# A nanobody against a Spo0A C-terminal domain protein, mutation by mutation

Let's begin with the surface our binder covers: a loop and the helices beside it, where hydrophobic side chains and exposed backbone lie next to charged residues. It belongs to the sporulation initiation factor Spo0A C-terminal domain-containing protein from a Clostridiales bacterium.

Here is the target: MNEKELFHMRKIIKLTLIKIGIRCDLIGFVYLCYAVELVILDPELSFHLCKELYVKIGEKFNVAKTSSIERSIRHAIDIAQVEKNFLILNEMFGSLLYSINDKPTSGELIRLVAEYYRLGLYKEQLKIN

And here is our starting nanobody: QVQLQESGGGLVQPGGSLRLSCAASGFTSSIYDMRWYRQAPGEEREFVAFILIAIGRTNYADSVKGRFTISRDNGKNTLYLQMNSLKPEDTAVYFCVAKEAGRPESWGQGTQVTVSS

Predicted structure:
Amino acid sequence: MNEKELFHMRKIIKLTLIKIGIRCDLIGFVYLCYAVELVILDPELSFHLCKELYVKIGEKFNVAKTSSIERSIRHAIDIAQVEKNFLILNEMFGSLLYSINDKPTSGELIRLVAEYYRLGLYKEQLKIN
Amino acid sequence: QVQLQESGGGLVQPGGSLRLSCAASGFTSSIYDMRWYRQAPGEEREFVAFILIAIGRTNYADSVKGRFTISRDNGKNTLYLQMNSLKPEDTAVYFCVAKEAGRPESWGQGTQVTVSS
């Protein structure tokens, strides 16, 4: 993947997480952006969060404990639930996935954002080719 | 384009069970959501159940909740609907639907389920 394609992918990931309600001033936002990027490039990582995905995130950001990464991502999700809800995910995928009091797991959120990008679903809502 | 073929319909007595299958073929990589709909004679199509491929989340119409189970074969592009405790009100043509990114959704031709004594 060339630099131009990487830049575009990273931009869409960030915009998608912001659309969902993840605060961009939280360290969990940074971890989520990189987690989604890794899963787009290697989908198998989404099934091995603690063993593989979070290890790679820890290497990137010099975080020794993968539990810190999970906790930061969970914190970002919890804040998004309190400040907003995850009903926007229902609109994004055209399916009744979450109720007003429901929230995704860390793995669910990462996989949903990666799938949203992979399928080009952002193009229909943003009218971008 | 995705092509869908339903099977497993038939005649069953009230309280009985059936398992519907839907085989998907063609360019299946764009599918992100699979569903069952049904249509009784003279009525509009009614949502029954869906599964979101990426995370495996499901949902059901209230009328079938607890009796029907949607599932998918991980090794094949096959969708299932396990129907238990069938009632005469479940009599309908059942359609498999695949939602595709950037394309109109794909519909199967349907399979008849008849629940009658």
């Amino acid at each position: 993947m060339n630099e131009k394609e990487l830049f575009h992918m990273r931009k869409i990931i960030k915009l998608t997480l912001i659309k969902i309600g993840i605060r961009c001033d939280l360290i969990g936002f940074v971890y989520l952006c990189y987690a989604v990027e890794l899963v787009i490039l290697d989908p198998e990582l989404s099934f091995h969060l603690c063993k593989e995905l979070y290890v790679k995130i820890g290497e990137k950001f010099n975080v020794a404990k993968t539990s810190s990464i999970e906790r930061s991502i969970r914190h970002a999700i919890d804040i998004a639930q309190v400040e907003k809800n995850f009903l926007i995910l229902n609109e994004m995928f055209g399916s009744l996935l979450y109720s007003i009091n429901d929230k995704p797991t860390s793995g669910e959120l990462i996989r949903l954002v990666a799938e949203y990008y992979r399928l080009g679903l952002y193009k229909e809502q943003l009218k971008i080719n | 384009q995705v092509q869908l073929q339903e099977s497993g319909g038939g005649l069953v007595q009230p309280g009985g069970s059936l398992r519907l299958s839907c085989a998907a073929s063609g360019f299946t990589s764009s599918i992100y959501d699979m569903r069952w709909y049904r249509q009784a004679p003279g009525e509009e199509r009614e949502f029954v159940a869906f599964i979101l491929i990426a995370i495996g989340r499901t949902n059901y119409a209230d009328s079938v909740k607890g009796r029907f189970t949607i599932s998918r074969d991980n090794g094949k592009n096959t969708l299932y609907l396990q129907m238990n405790s069938l009632k005469p009100e479940d009599t309908a043509v059942y359609f498999c639907v695949a939602k595709e990114a950037g394309r109109p959704e794909s519909w199967g031709q349907g399979t008849q389920v008849t629940v009658s004594s």

Numbering runs sequentially along each chain and follows no antibody scheme. Every structure and outcome we discuss is a computer prediction, and none is measured.

At the start, the nanobody's CDR1 and CDR2 follow the target's loop from Gly94 to Tyr98 and reach onto the helices, while CDR3 meets the target's Gly94, Leu119 and Glu124. Each mutant is made from the best design so far, which I'll call the template, and is compared with it.

## L52V

L52V, in CDR2, is predicted to diminish binding sharply. The template's Leu52 rests against the target's Phe93 and Leu97, but with valine there is no reliable model of the complex. Valine is shorter and branches closer to the backbone, so it probably cannot reach that hydrophobic pair.

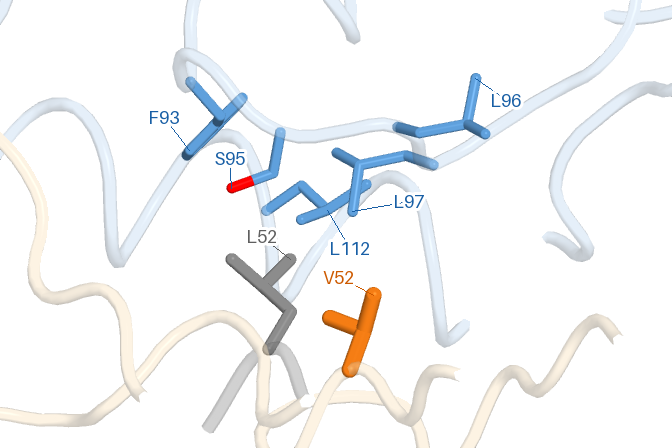
L52V, with the old side chain in gray, the new one in orange, and target residues including Phe93, Leu97 and Leu112 in blue. Here and below, any dashes link polar atoms that lie close in one sampled model; a bond that most other predictions lack is treated as absent in the text.

## Y32I

Y32I, in CDR1, leaves computed binding about level. Tyr32 lies against the target's Phe93, Leu119 and Leu121, which isoleucine only grazes. The binder's Arg35 also loses its hydrogen bonds, and its Phe50 leaves the target's Leu96. The contacts don't explain why these losses cost so little. We keep tyrosine.

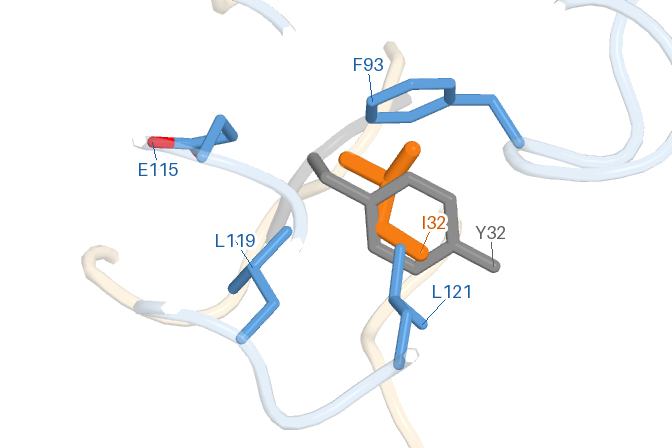
Y32I beside the target's Phe93, Leu119 and Leu121.

## Y32A + K99P + A101S

With Y32A + K99P + A101S, computed binding goes down steeply. We remove the CDR1 ring and two CDR3 residues: Lys99, which hydrogen-bonds to the backbone of the target's Gly94, and Ala101, which touches its Leu119. No convincing complex emerges. Proline may also distort CDR3, but we cannot separate the three effects.

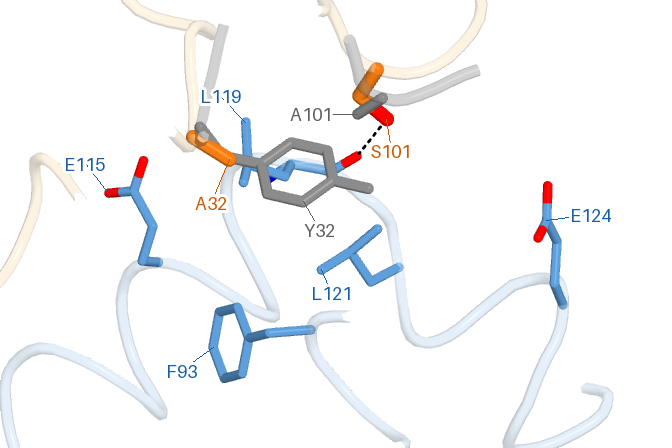
Y32A and A101S near the target's Phe93, Leu119 and Leu121.

## N59A

N59A, in CDR2, is predicted to diminish binding greatly. Asn59 hydrogen-bonds to the backbone of the target's Leu96, and the mutant cannot be placed with confidence. Alanine has no polar side chain, so this particular template may depend on that bond.

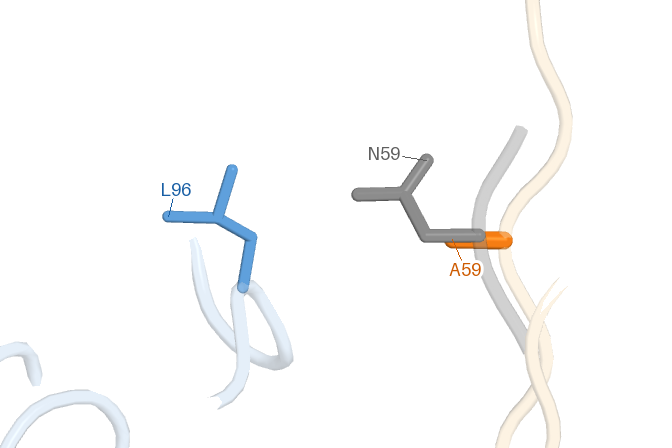
N59A next to the target's Leu96.

## G102N

G102N, in CDR3, is predicted to boost binding, and it becomes our template. Gly102 makes a backbone hydrogen bond to the target's Glu124, whereas asparagine only brushes that residue and Leu119. These contacts offer no clear reason for the gain.

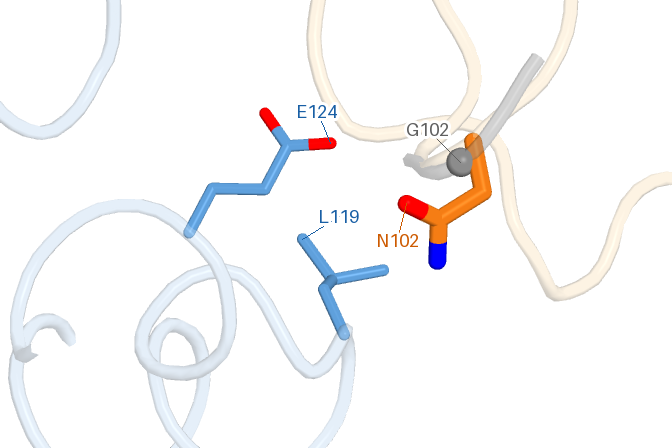
G102N with the target's Leu119 and Glu124.

## F50L + A54W + R57L

Now take F50L + A54W + R57L, all in CDR2: computed binding goes far down, leaving no trustworthy pose. In the template, Phe50 covers the target's Ser95 to Leu97, Ala54 meets its Arg111 and Glu115, and Arg57 forms salt bridges with its Asp102 and Glu108. Leucine cannot replace that charge, and tryptophan may crowd the helix, though any of the three mutations could be responsible.

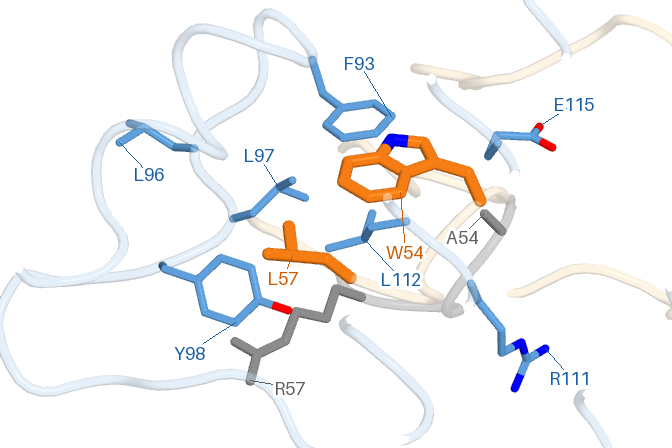
R57L and A54W, laid onto the template's pose, near the target's Tyr98, Arg111 and Glu115.

## L52F

With L52F, computed binding goes up. Phenylalanine retains leucine's contacts with the target's Phe93 and Leu97 and adds one with Leu112. Recall valine at this CDR2 position: together, the results suggest a hydrophobic hollow that a larger side chain fills better. We carry Phe52 forward.

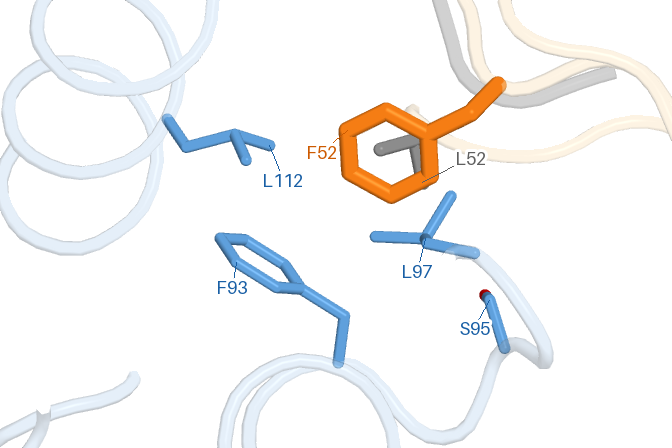
L52F among the target's Phe93, Leu97 and Leu112.

## D33S + F50N + R57Y

D33S + F50N + R57Y is predicted to diminish binding severely. The template's Asp33, in CDR1, hydrogen-bonds to the target's Ser95, while its Phe50 covers the loop and its Arg57 pairs with two acidic residues. The mutant has no dependable pose. Losing both hydrophobic cover and salt bridges is a plausible cause, but no mutation is tested alone here.

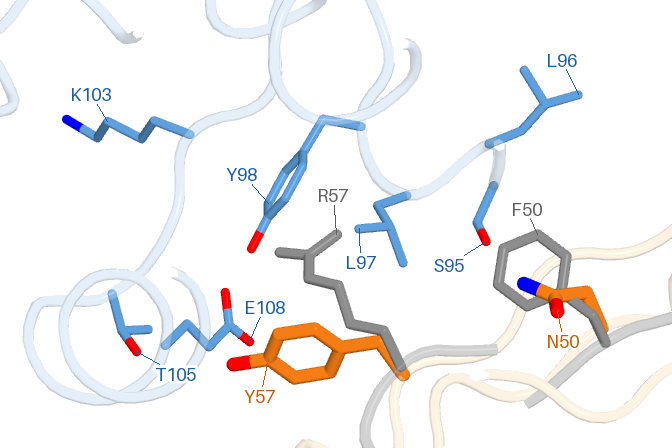
R57Y and F50N, overlaid on the template's pose, with the target's Leu96, Tyr98 and Glu108.

## Y32W

For Y32W, computed binding goes down a long way. In this template Tyr32 hydrogen-bonds to the backbone of the target's Phe93 and leans on its Leu119; with tryptophan, the binder's placement becomes uncertain. Since isoleucine is tolerated in the starting design, excess bulk seems a likelier problem than the missing hydroxyl.

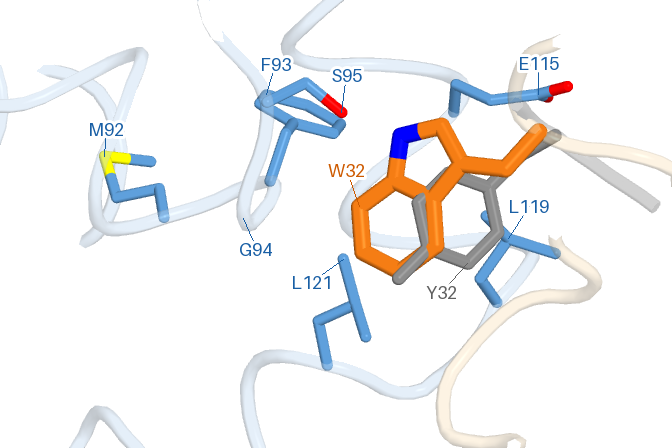
Y32W with target residues including Phe93, Gly94 and Leu119.

## D33N + R35P + A101G

D33N + R35P + A101G is predicted to diminish binding markedly. Asn33 preserves the hydrogen bond to the target's Ser95, but Pro35 gives up arginine's bonds to Ser95 and the Gly94 backbone. Over in CDR3, Gly101 only skims the target's Leu119, where alanine sits against it. Proline may also disturb the strand at the end of CDR1, although we cannot blame it alone.

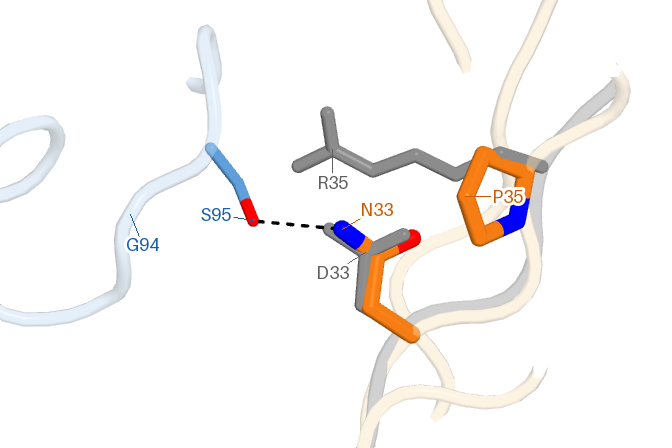
D33N and R35P facing the target's Gly94 and Ser95.

## Y32G + F52L + R57Y

With Y32G + F52L + R57Y, computed binding goes down heavily, and no credible complex remains. Glycine removes the side chain that meets the target's Phe93 and Leu119, leucine undoes our reach to its Leu112, and tyrosine cannot form salt bridges with its Asp102 and Glu108. All three losses may contribute.

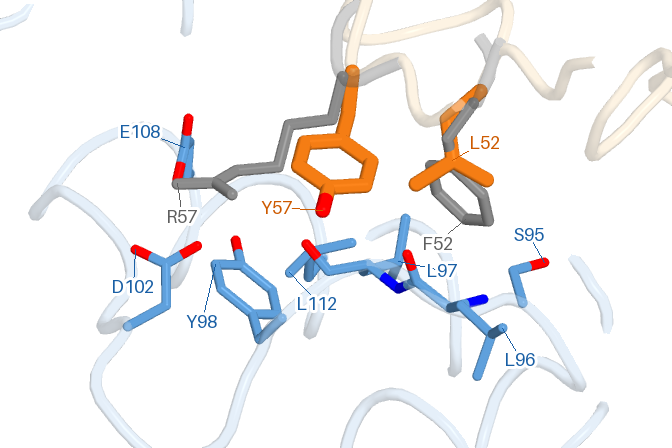
R57Y and F52L, placed on the template's pose, near the target's Leu97, Asp102, Glu108 and Leu112.

## E100Q

E100Q makes essentially no difference to predicted binding. Neither glutamate nor glutamine at this CDR3 position keeps a lasting contact with the target, which is probably why the charge matters little. The template retains Glu100.

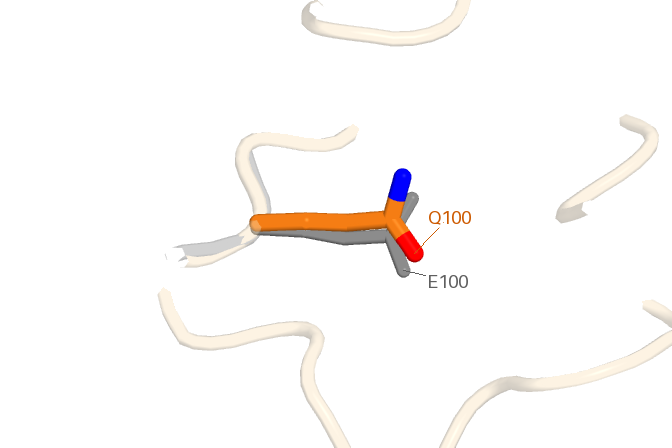
E100Q, with no target residue close enough to be drawn.

## R57H

R57H is predicted to diminish binding drastically, and here we see position 57 in isolation. Arginine bridges to the target's Asp102 and Glu108, lies along its Tyr98 and hydrogen-bonds to its Leu97 backbone. Histidine yields no reliable pose. It is shorter and mostly neutral, so this site likely needs reach, positive charge or both.

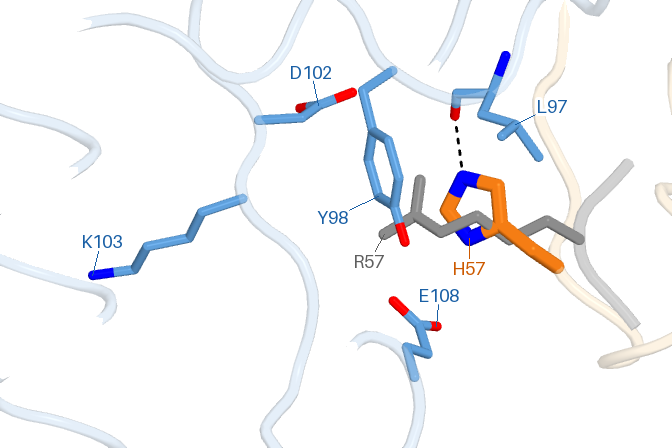
R57H beside the target's Leu97, Tyr98, Asp102 and Glu108.

## R35W + F50M + A54S

R35W + F50M + A54S is predicted to boost binding, and all three mutations enter the template. Trp35 trades arginine's hydrogen bonds for packing against the target's Ser95 and Leu96. Met50 keeps only Leu96 of phenylalanine's three partners, and the binder's framework residue Phe47 now joins it there. Ser54 lightly touches the target's Arg111 and Glu115, where alanine rests on Glu115.

Elsewhere, the binder's Ile55 and Arg57 gain packing against the target's Arg111 and Leu97, respectively, while the binder's Ser29 loses its bond to the target's Arg118. My inference is that a hydrophobic cluster around Leu96 outweighs the lost bonds, but credit goes to the combination.

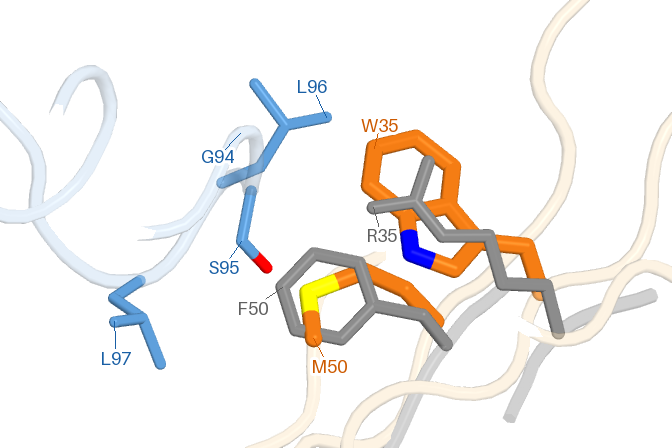
F50M and R35W along the target's Gly94, Ser95, Leu96 and Leu97.

## S54T

After S54T, computed binding is about the same. Threonine settles against the target's Arg111 and Glu115, which serine hardly reaches, and hydrogen-bonds to Glu115. Perhaps these polar groups are equally well served by water. Notice that extra contacts need not bring a predicted gain. Ser54 stays.

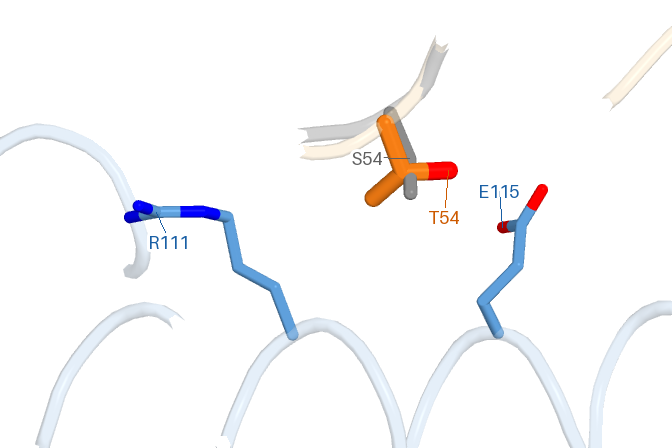
S54T next to the target's Arg111 and Glu115.

## N59A on the current template

N59A this time leaves predicted binding roughly unchanged. Asparagine's hydrogen bond and packing with the target's Leu96 give way to a glancing contact, while the binder's Phe52 and Arg57 gain packing against the target's Glu115 and Glu108, respectively. Why the difference from before? Possibly the new cluster around Leu96 makes the bond dispensable. We retain Asn59.

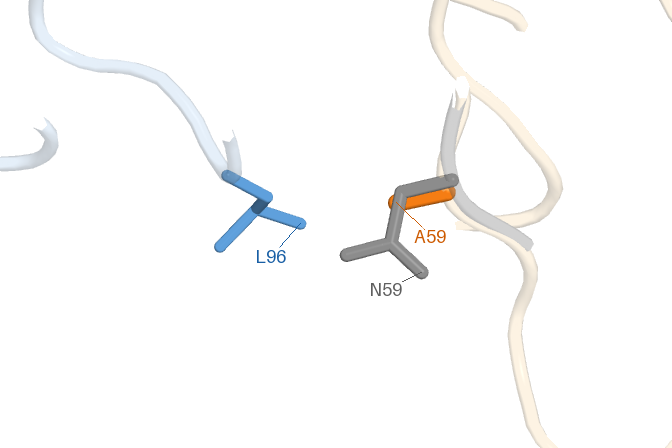
N59A beside the target's Leu96.

## Y32T + F52N + S54T

With Y32T + F52N + S54T, computed binding goes down sharply. Thr32 loses the target's Phe93 and scarcely meets its Leu119, and Asn52 keeps only Leu97 of its hydrophobic target partners. The binder's Trp35 and Phe47 also come off the loop, although Thr54 gains packing on the helix. Because S54T alone is neutral, suspicion falls on replacing the two aromatic rings with small polar groups.

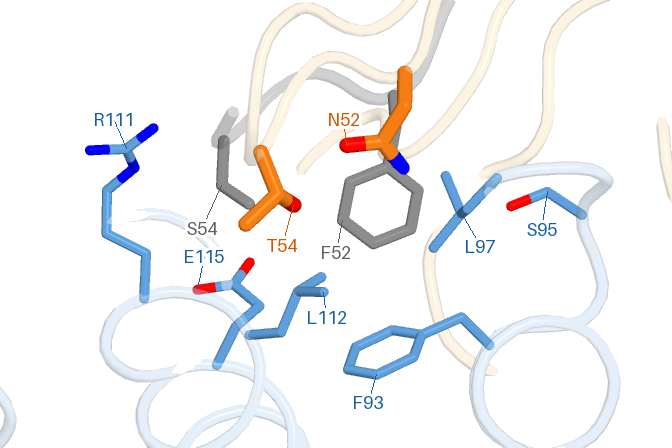
F52N and S54T near the target's Phe93, Leu97, Leu112 and Glu115.

## N59F

N59F is predicted to diminish binding strongly. Asn59 both touches the target's Leu96 and bonds to its backbone, whereas the mutant has no well-defined pose. This template tolerates alanine here, so the lost bond is unlikely to be the whole story. More likely, the ring has no room.

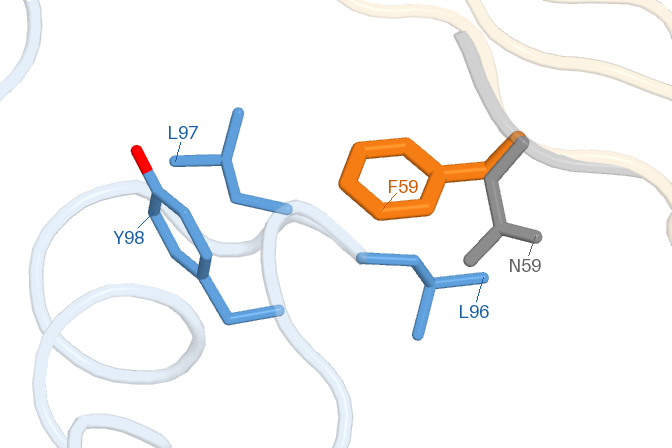
N59F, superimposed on the template's pose, with the target's Leu96, Leu97 and Tyr98.

## The design with R35W + F50M + L52F + A54S + G102N

Our best design combines R35W + F50M + L52F + A54S + G102N. Its computed binding is far above that of the starting nanobody, and its interface is modelled with confidence.

Here is its sequence: QVQLQESGGGLVQPGGSLRLSCAASGFTSSIYDMWWYRQAPGEEREFVAMIFISIGRTNYADSVKGRFTISRDNGKNTLYLQMNSLKPEDTAVYFCVAKEANRPESWGQGTQVTVSS

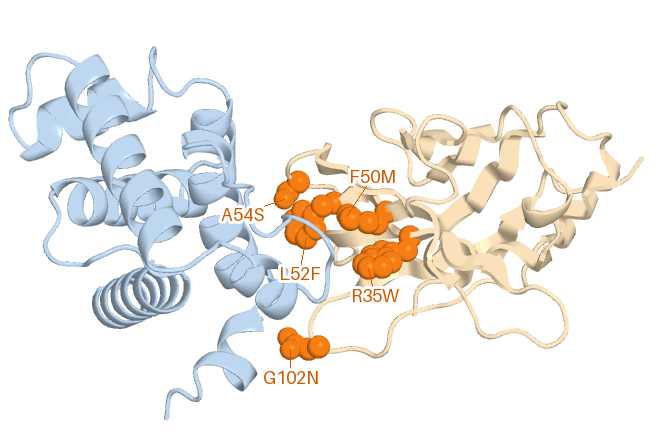
The whole final complex, with the target in pale blue, the binder in pale orange, and side chains that differ from the start as orange spheres.

So what does this target want from a binder? The predictions favor a hydrophobic core, with phenylalanine at binder position 52 spanning the target's Phe93, Leu97 and Leu112, and the binder's Trp35, Phe47 and Met50 gathered around the target's Leu96. Beside that core they favor a long, positive side chain, Arg57, paired with the target's Asp102 and Glu108.

Polar groups follow the target's loop: the binder's Asp33 bonds to Ser95, and its Lys99 and Asn59 bond to the backbone. Its Tyr32, Ala101 and Asn102 meet the target's Leu119, with Asn102 now bonding to that residue's backbone. Binder positions 54 and 100 accept conservative changes.

Finally, the predictions argue against shrinking binder position 52, replacing Arg57, or adding bulk with tryptophan at 32 or phenylalanine at 59. They also favor keeping Asn59 unless the hydrophobic cluster around the target's Leu96 is already in place.